Scientist: The target is the acyl-CoA thioesterase FadM from Dyadobacter: MLSFVKEKDRFDFSMPLDINWSLLFSLNYAKEEAFGRLMKQGRLFYLIRKFKGKWKQMAFFEQETRLEVHHPLQFPEPARIFVRITEVEEKGFTMECMILSLINNVETVLSIAKTKMLLCDYEGNRVESLQEELQLCH

The starting minibinder is: MVRVYYVKKNYKLLSNTEKRKQILEELEEVKEILEIFLKNAGSDDEVYRENFDEVSVTLDLVEEILQYLQDKFKEEEE

Colleague: Every structure and binding outcome here is computed, with no experiment behind it.

Scientist: Would you expect tyrosine 5 to asparagine and tyrosine 11 to phenylalanine to loosen the binder's hold?

Colleague: No, the predicted hold is about the same. Asn5 trades contacts with the target's Glu32, Leu67 and Val69 for a hydrogen bond to Glu64. Phe11 still lies against the target's Phe61 and Leu118, though it loses the hydrogen bond to Gly124. We keep the starting design.

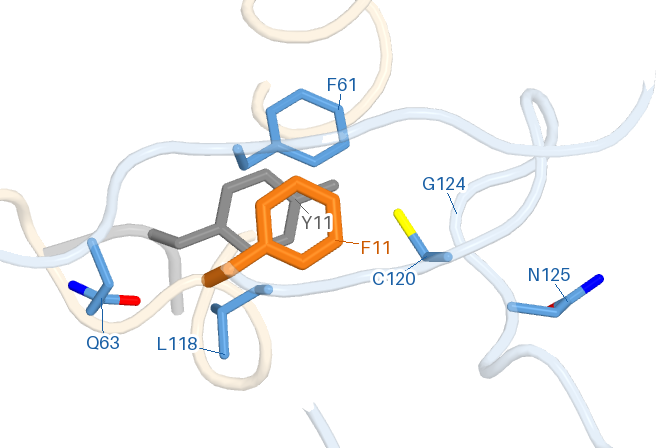
Tyrosine 11 to phenylalanine near the target's Phe61, Leu118 and Gly124, with the old side chain gray, the new orange and target residues blue. Each close-up shows one of several predicted models, with close polar atoms joined by dashes; some don't hold up in repeat predictions, and the text doesn't count them.

Scientist: My budget only covers predicted improvements. Does leucine 14 to isoleucine with isoleucine 65 to tryptophan qualify?

Colleague: It doesn't; predicted binding drops. Neither residue at 14 holds a lasting contact. Trp65 reaches the target's Lys56 as well as Tyr122, but the binder's Val30 leaves the target's Trp55, so the bulky ring may disturb nearby packing.

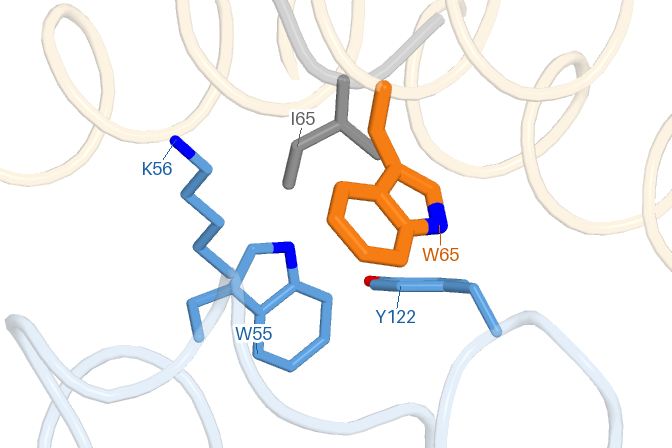
Isoleucine 65 to tryptophan beside the target's Trp55, Lys56 and Tyr122.

Scientist: True or false: valine 7 to serine and leucine 27 to histidine would cost binding.

Colleague: True, and the predicted loss is large, with no reliable bound structure. Val7 paired its backbone with the target's Thr65, and Leu27 rested against the target's Tyr122. Polar replacements could weaken either site, but we can't separate them.

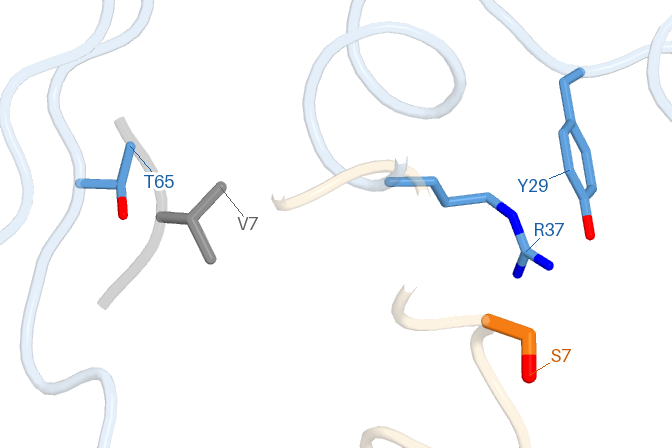
Valine 7 to serine, overlaid on the earlier pose, near the target's Tyr29, Arg37 and Thr65.

Scientist: Should I prioritize tyrosine 6 to phenylalanine with glutamate 26 to arginine?

Colleague: No particular reason; computed binding holds level. Phe6 still touches the target's Arg66, without the hydrogen bond. Arg26 replaces a salt bridge to the target's Lys40 with a like-charge pairing. Neither bond seems essential.

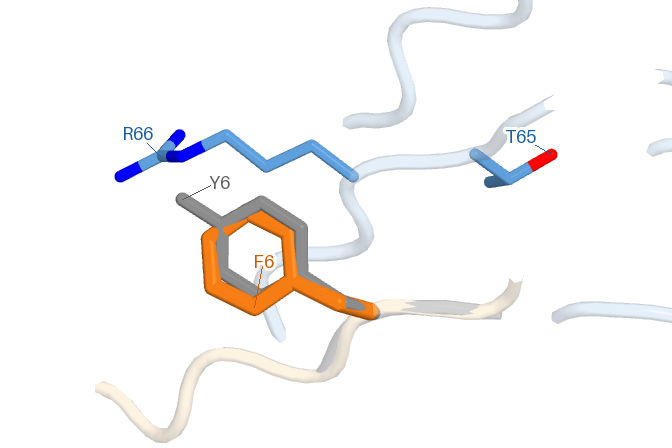
Tyrosine 6 to phenylalanine beside the target's Thr65 and Arg66.

Scientist: Would you expect valine 4 to asparagine, tyrosine 11 to tryptophan and phenylalanine 73 to tyrosine to loosen the hold?

Colleague: No, they're predicted to tighten it, making this the running best. Trp11 keeps the tyrosine's contacts, including the bond to the target's Gly124 backbone, and its larger ring reaches Arg126. Tyr73 adds a hydrogen bond to the target's Tyr122 backbone, while Asn4 gives up contact with Arg66. The aromatics plausibly help, though neither is isolated.

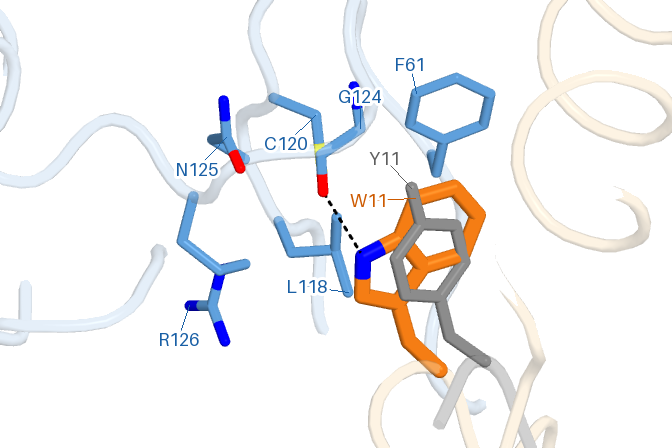
Tyrosine 11 to tryptophan among the target's Phe61, Leu118, Cys120, Gly124 and Arg126.

Scientist: Do tyrosine 6 to arginine, threonine 58 to phenylalanine and leucine 61 to glutamate earn a place in my budget?

Colleague: They don't; modelled binding falls. Arg6 forms a salt bridge with the target's Glu64 but approaches the positive Arg66. Glu61 stays against the target's Lys56. Phe58 touches the target's Ile48 and Trp55, while the binder's Leu34 loses Ile48, possibly through crowding.

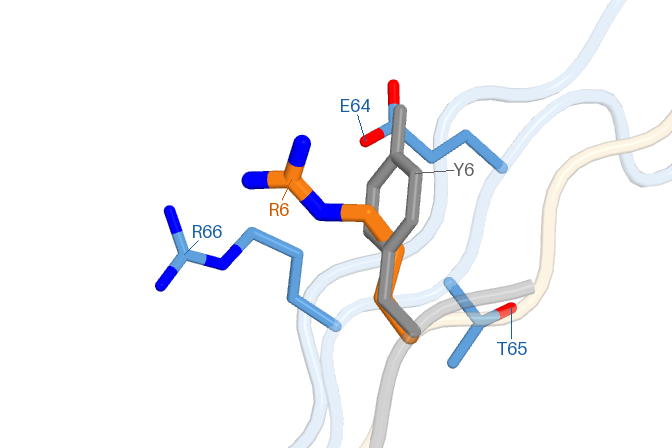
Tyrosine 6 to arginine beside the target's Glu64 and Arg66.

Scientist: True or false: lysine 19 to leucine and tyrosine 73 to serine would cost binding.

Colleague: True, the prediction is weaker. Ser73 loses the bond to the target's Tyr122. Leu19 settles against the target's Gly124, while the binder's Trp11 loses that residue and Cys120, which suggests it gets displaced.

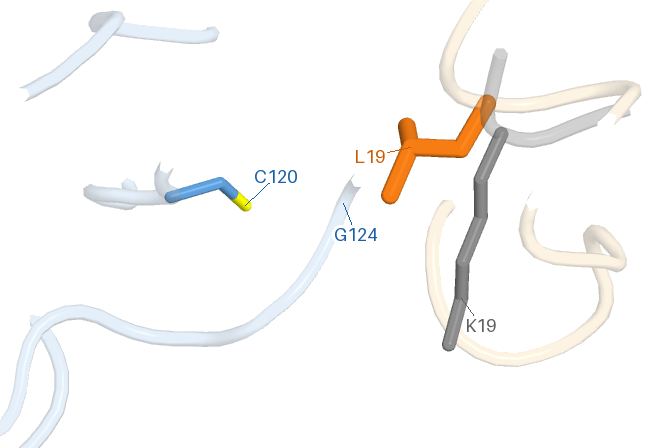
Lysine 19 to leucine near the target's Cys120 and Gly124.

Scientist: Should I prioritize tyrosine 6 to glycine, valine 7 to isoleucine and lysine 8 to proline?

Colleague: No, predicted binding declines. The binder's strand shifts: Ile7 pairs with the target's Glu62 instead of Thr65, and backbone bonds to Leu67 and Val69 disappear, as does the packing of positions 6 and 8 against Glu64. Glycine is floppy and proline lacks a backbone NH, so both probably undermine the strand.

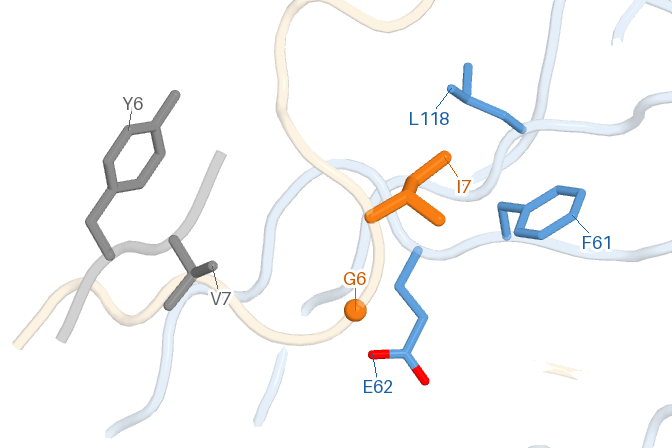
Valine 7 to isoleucine and tyrosine 6 to glycine near the target's Phe61 and Glu62, with the old binder overlaid on the new pose.

Scientist: Would you expect tyrosine 6 to arginine with valine 7 to isoleucine to loosen the hold?

Colleague: No, the computed hold barely changes. Ile7 keeps the pairing with the target's Thr65, and Arg6 again sits by the target's Glu64 and Arg66. That points toward their companion substitutions as the cause of the earlier losses.

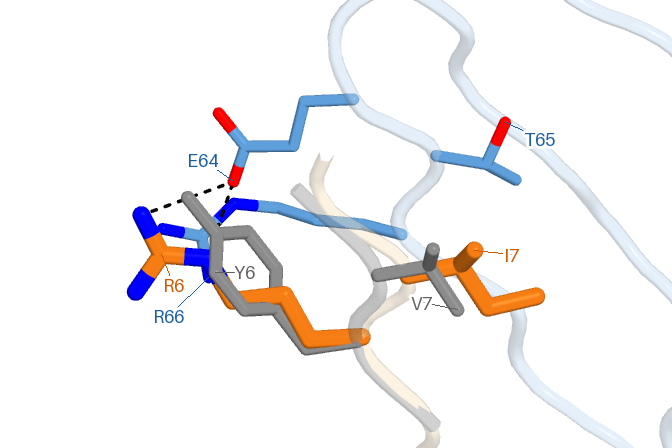
Tyrosine 6 to arginine and valine 7 to isoleucine along the target's Glu64, Thr65 and Arg66.

Scientist: Does lysine 12 to aspartate with leucine 61 to glutamate qualify for my budget?

Colleague: It qualifies; predicted binding rises, and this becomes the running best. Lys12 had no lasting contact, whereas Asp12 forms a salt bridge with the target's Arg126. Glu61 touches the target's Gly53 and Lys56, and the binder's Glu64 now pairs with that lysine. Acids appear to suit these basic patches, although Glu61 also featured in a weaker variant.

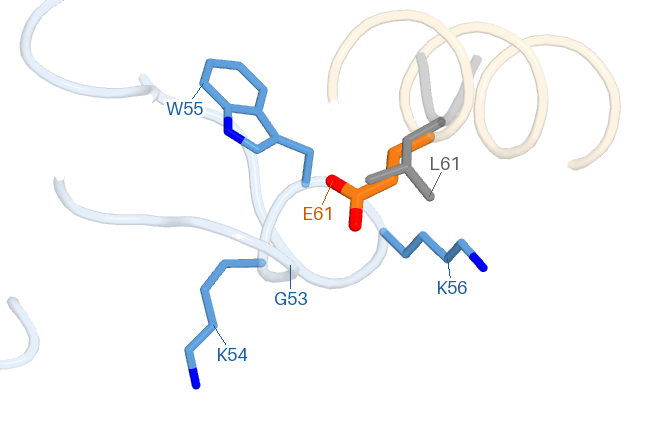
Leucine 61 to glutamate beside the target's Gly53, Trp55 and Lys56.

Scientist: True or false: aspartate 12 to methionine and arginine 20 to glutamate would cost binding.

Colleague: True, modelled binding is weaker. Uncharged Met12 can't keep the salt bridge to the target's Arg126, and the binder's Trp11 loses that residue too. Arg20 only grazed the target's Glu123, so position 12 is the likelier cause.

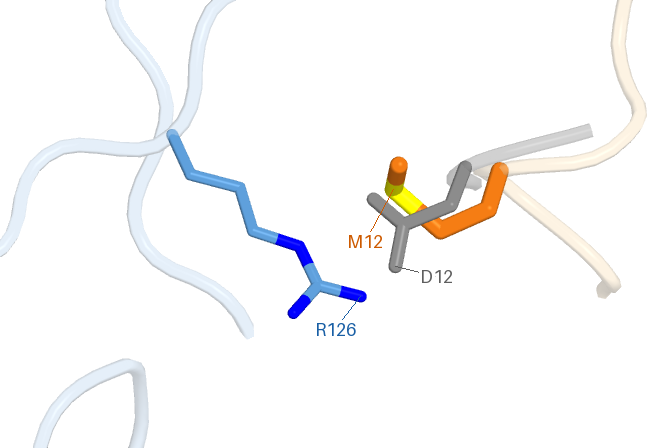
Aspartate 12 to methionine near the target's Arg126.

Scientist: Should I prioritize arginine 3 to leucine, lysine 19 to arginine and phenylalanine 37 to leucine?

Colleague: No particular reason; the prediction is flat. Leu3 keeps the backbone pairing with the target's Val69, and Leu37 still covers the target's Phe45. Arg19 adds a hydrogen bond to the target's Gly124, without net benefit.

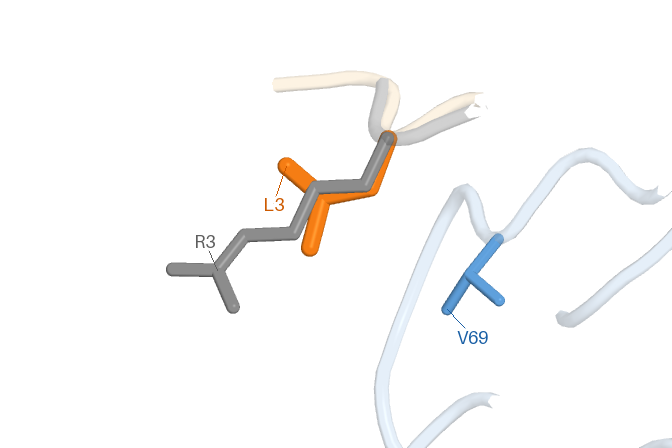
Arginine 3 to leucine beside the target's Val69.

Scientist: Would you expect glutamate 54 to methionine, isoleucine 65 to alanine and tyrosine 73 to proline to loosen the hold?

Colleague: No, it's predicted to stay similar. Met54 moves from the target's Lys52 to Arg49. Ala65 keeps the target's Tyr122 but loses Lys56. Pro73 drops its hydrogen bond, so that bond looks dispensable, though a new one from the binder's Tyr68 to the target's Glu123 may compensate.

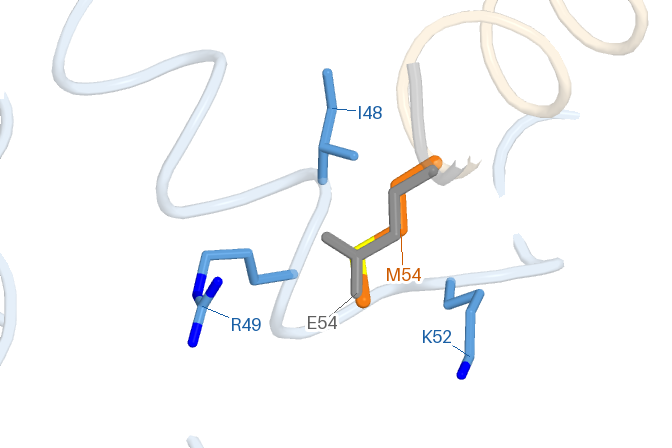
Glutamate 54 to methionine near the target's Ile48, Arg49 and Lys52.

Scientist: Is glutamate 26 to arginine with asparagine 51 to aspartate worth my budget?

Colleague: It isn't; computed binding is flat. Asp51 turns a hydrogen bond with the target's Arg49 into a salt bridge, while Arg26 again gives up the bridge to the target's Lys40. They could cancel, or both matter little.

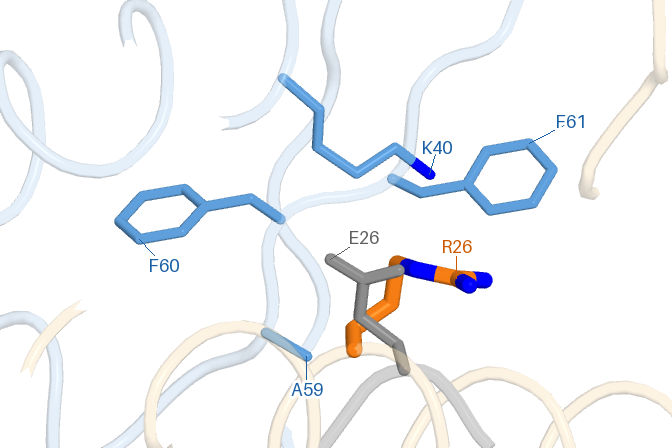
Glutamate 26 to arginine near the target's Lys40, Phe60 and Phe61.

Scientist: True or false: glutamate 29 to serine, glutamate 61 to leucine and leucine 69 to methionine would cost binding.

Colleague: True, predicted binding goes down. Ser29 loses a salt bridge with the target's Lys40, and Leu61 keeps the target's Lys56 but loses Gly53. Met69 still meets the target's Tyr122. Removing acids beside lysines is a plausible cause.

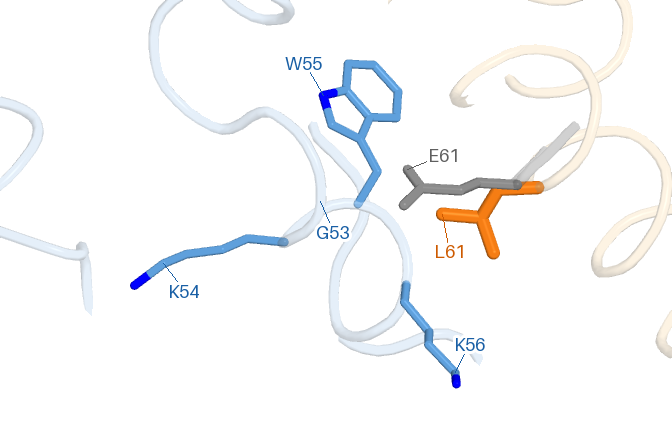
Glutamate 61 to leucine beside the target's Gly53, Trp55 and Lys56.

Scientist: Should I prioritize methionine 1 to serine with arginine 20 to lysine?

Colleague: No particular reason; modelled binding is about equal. Position 1 only brushes the target's Val69 and His70 either way, and Lys20 loses just a marginal contact with the target's Glu123.

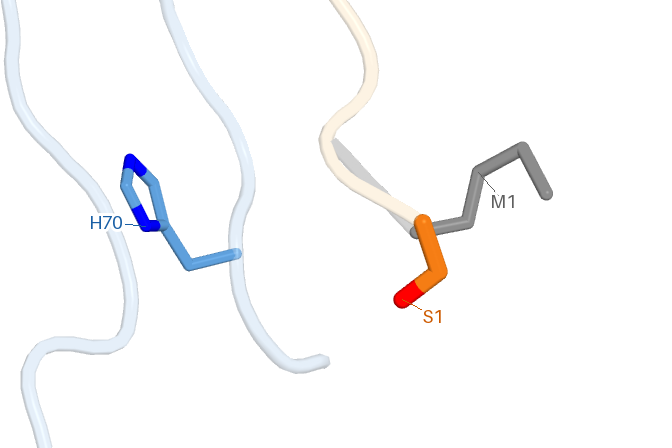
Methionine 1 to serine near the target's His70.

Scientist: Would you expect arginine 3 to lysine and asparagine 51 to leucine to loosen the hold?

Colleague: No, the predicted hold tightens, giving a new running best. Lys3 preserves the backbone pairing with the target's Val69. Leu51 exchanges a hydrogen bond to the target's Arg49 for packing against both it and Phe45. That added nonpolar contact is the likelier source of the gain.

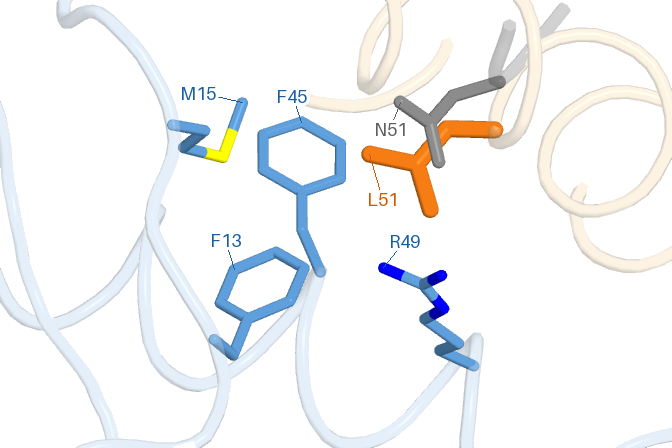
Asparagine 51 to leucine among the target's Phe13, Met15, Phe45 and Arg49.

Scientist: Which design comes out best overall?

Colleague: That one, with a confidently modelled interface and far better predicted binding than the start: MVKNYYVKKNWDLLSNTEKRKQILEELEEVKEILEIFLKNAGSDDEVYRELFDEVSVTLDEVEEILQYLQDKYKEEEE

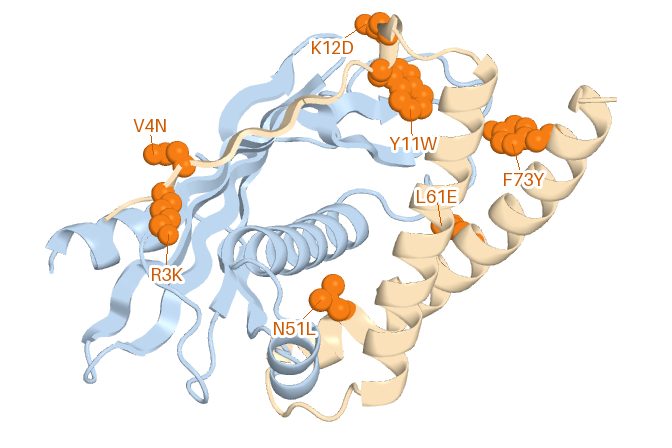
The final complex, with the target pale blue, the binder pale orange and side chains that differ from the start as orange spheres.

Scientist: So what does this target want from a binder?

Colleague: The predictions favor a binder strand whose positions 3, 5, 7 and 9 pair with the target's backbone from Gln63 to Val69. They favor a large aromatic at 11, tryptophan in the best design, against the target's Phe61, Leu118 and Cys120. Nonpolar side chains at 33, 34, 37 and 51 cover the target's Leu44 and Phe45, and those at 23, 27, 65 and 69 surround its Tyr122. Acids at 12, 29, 61 and 64 face its Arg126, Lys40 and Lys56.

Going by combined substitutions, the predictions argue against glycine or proline in the strand, polar residues at 7 and 27, bulky aromatics at 58 or 65, and removing those acids.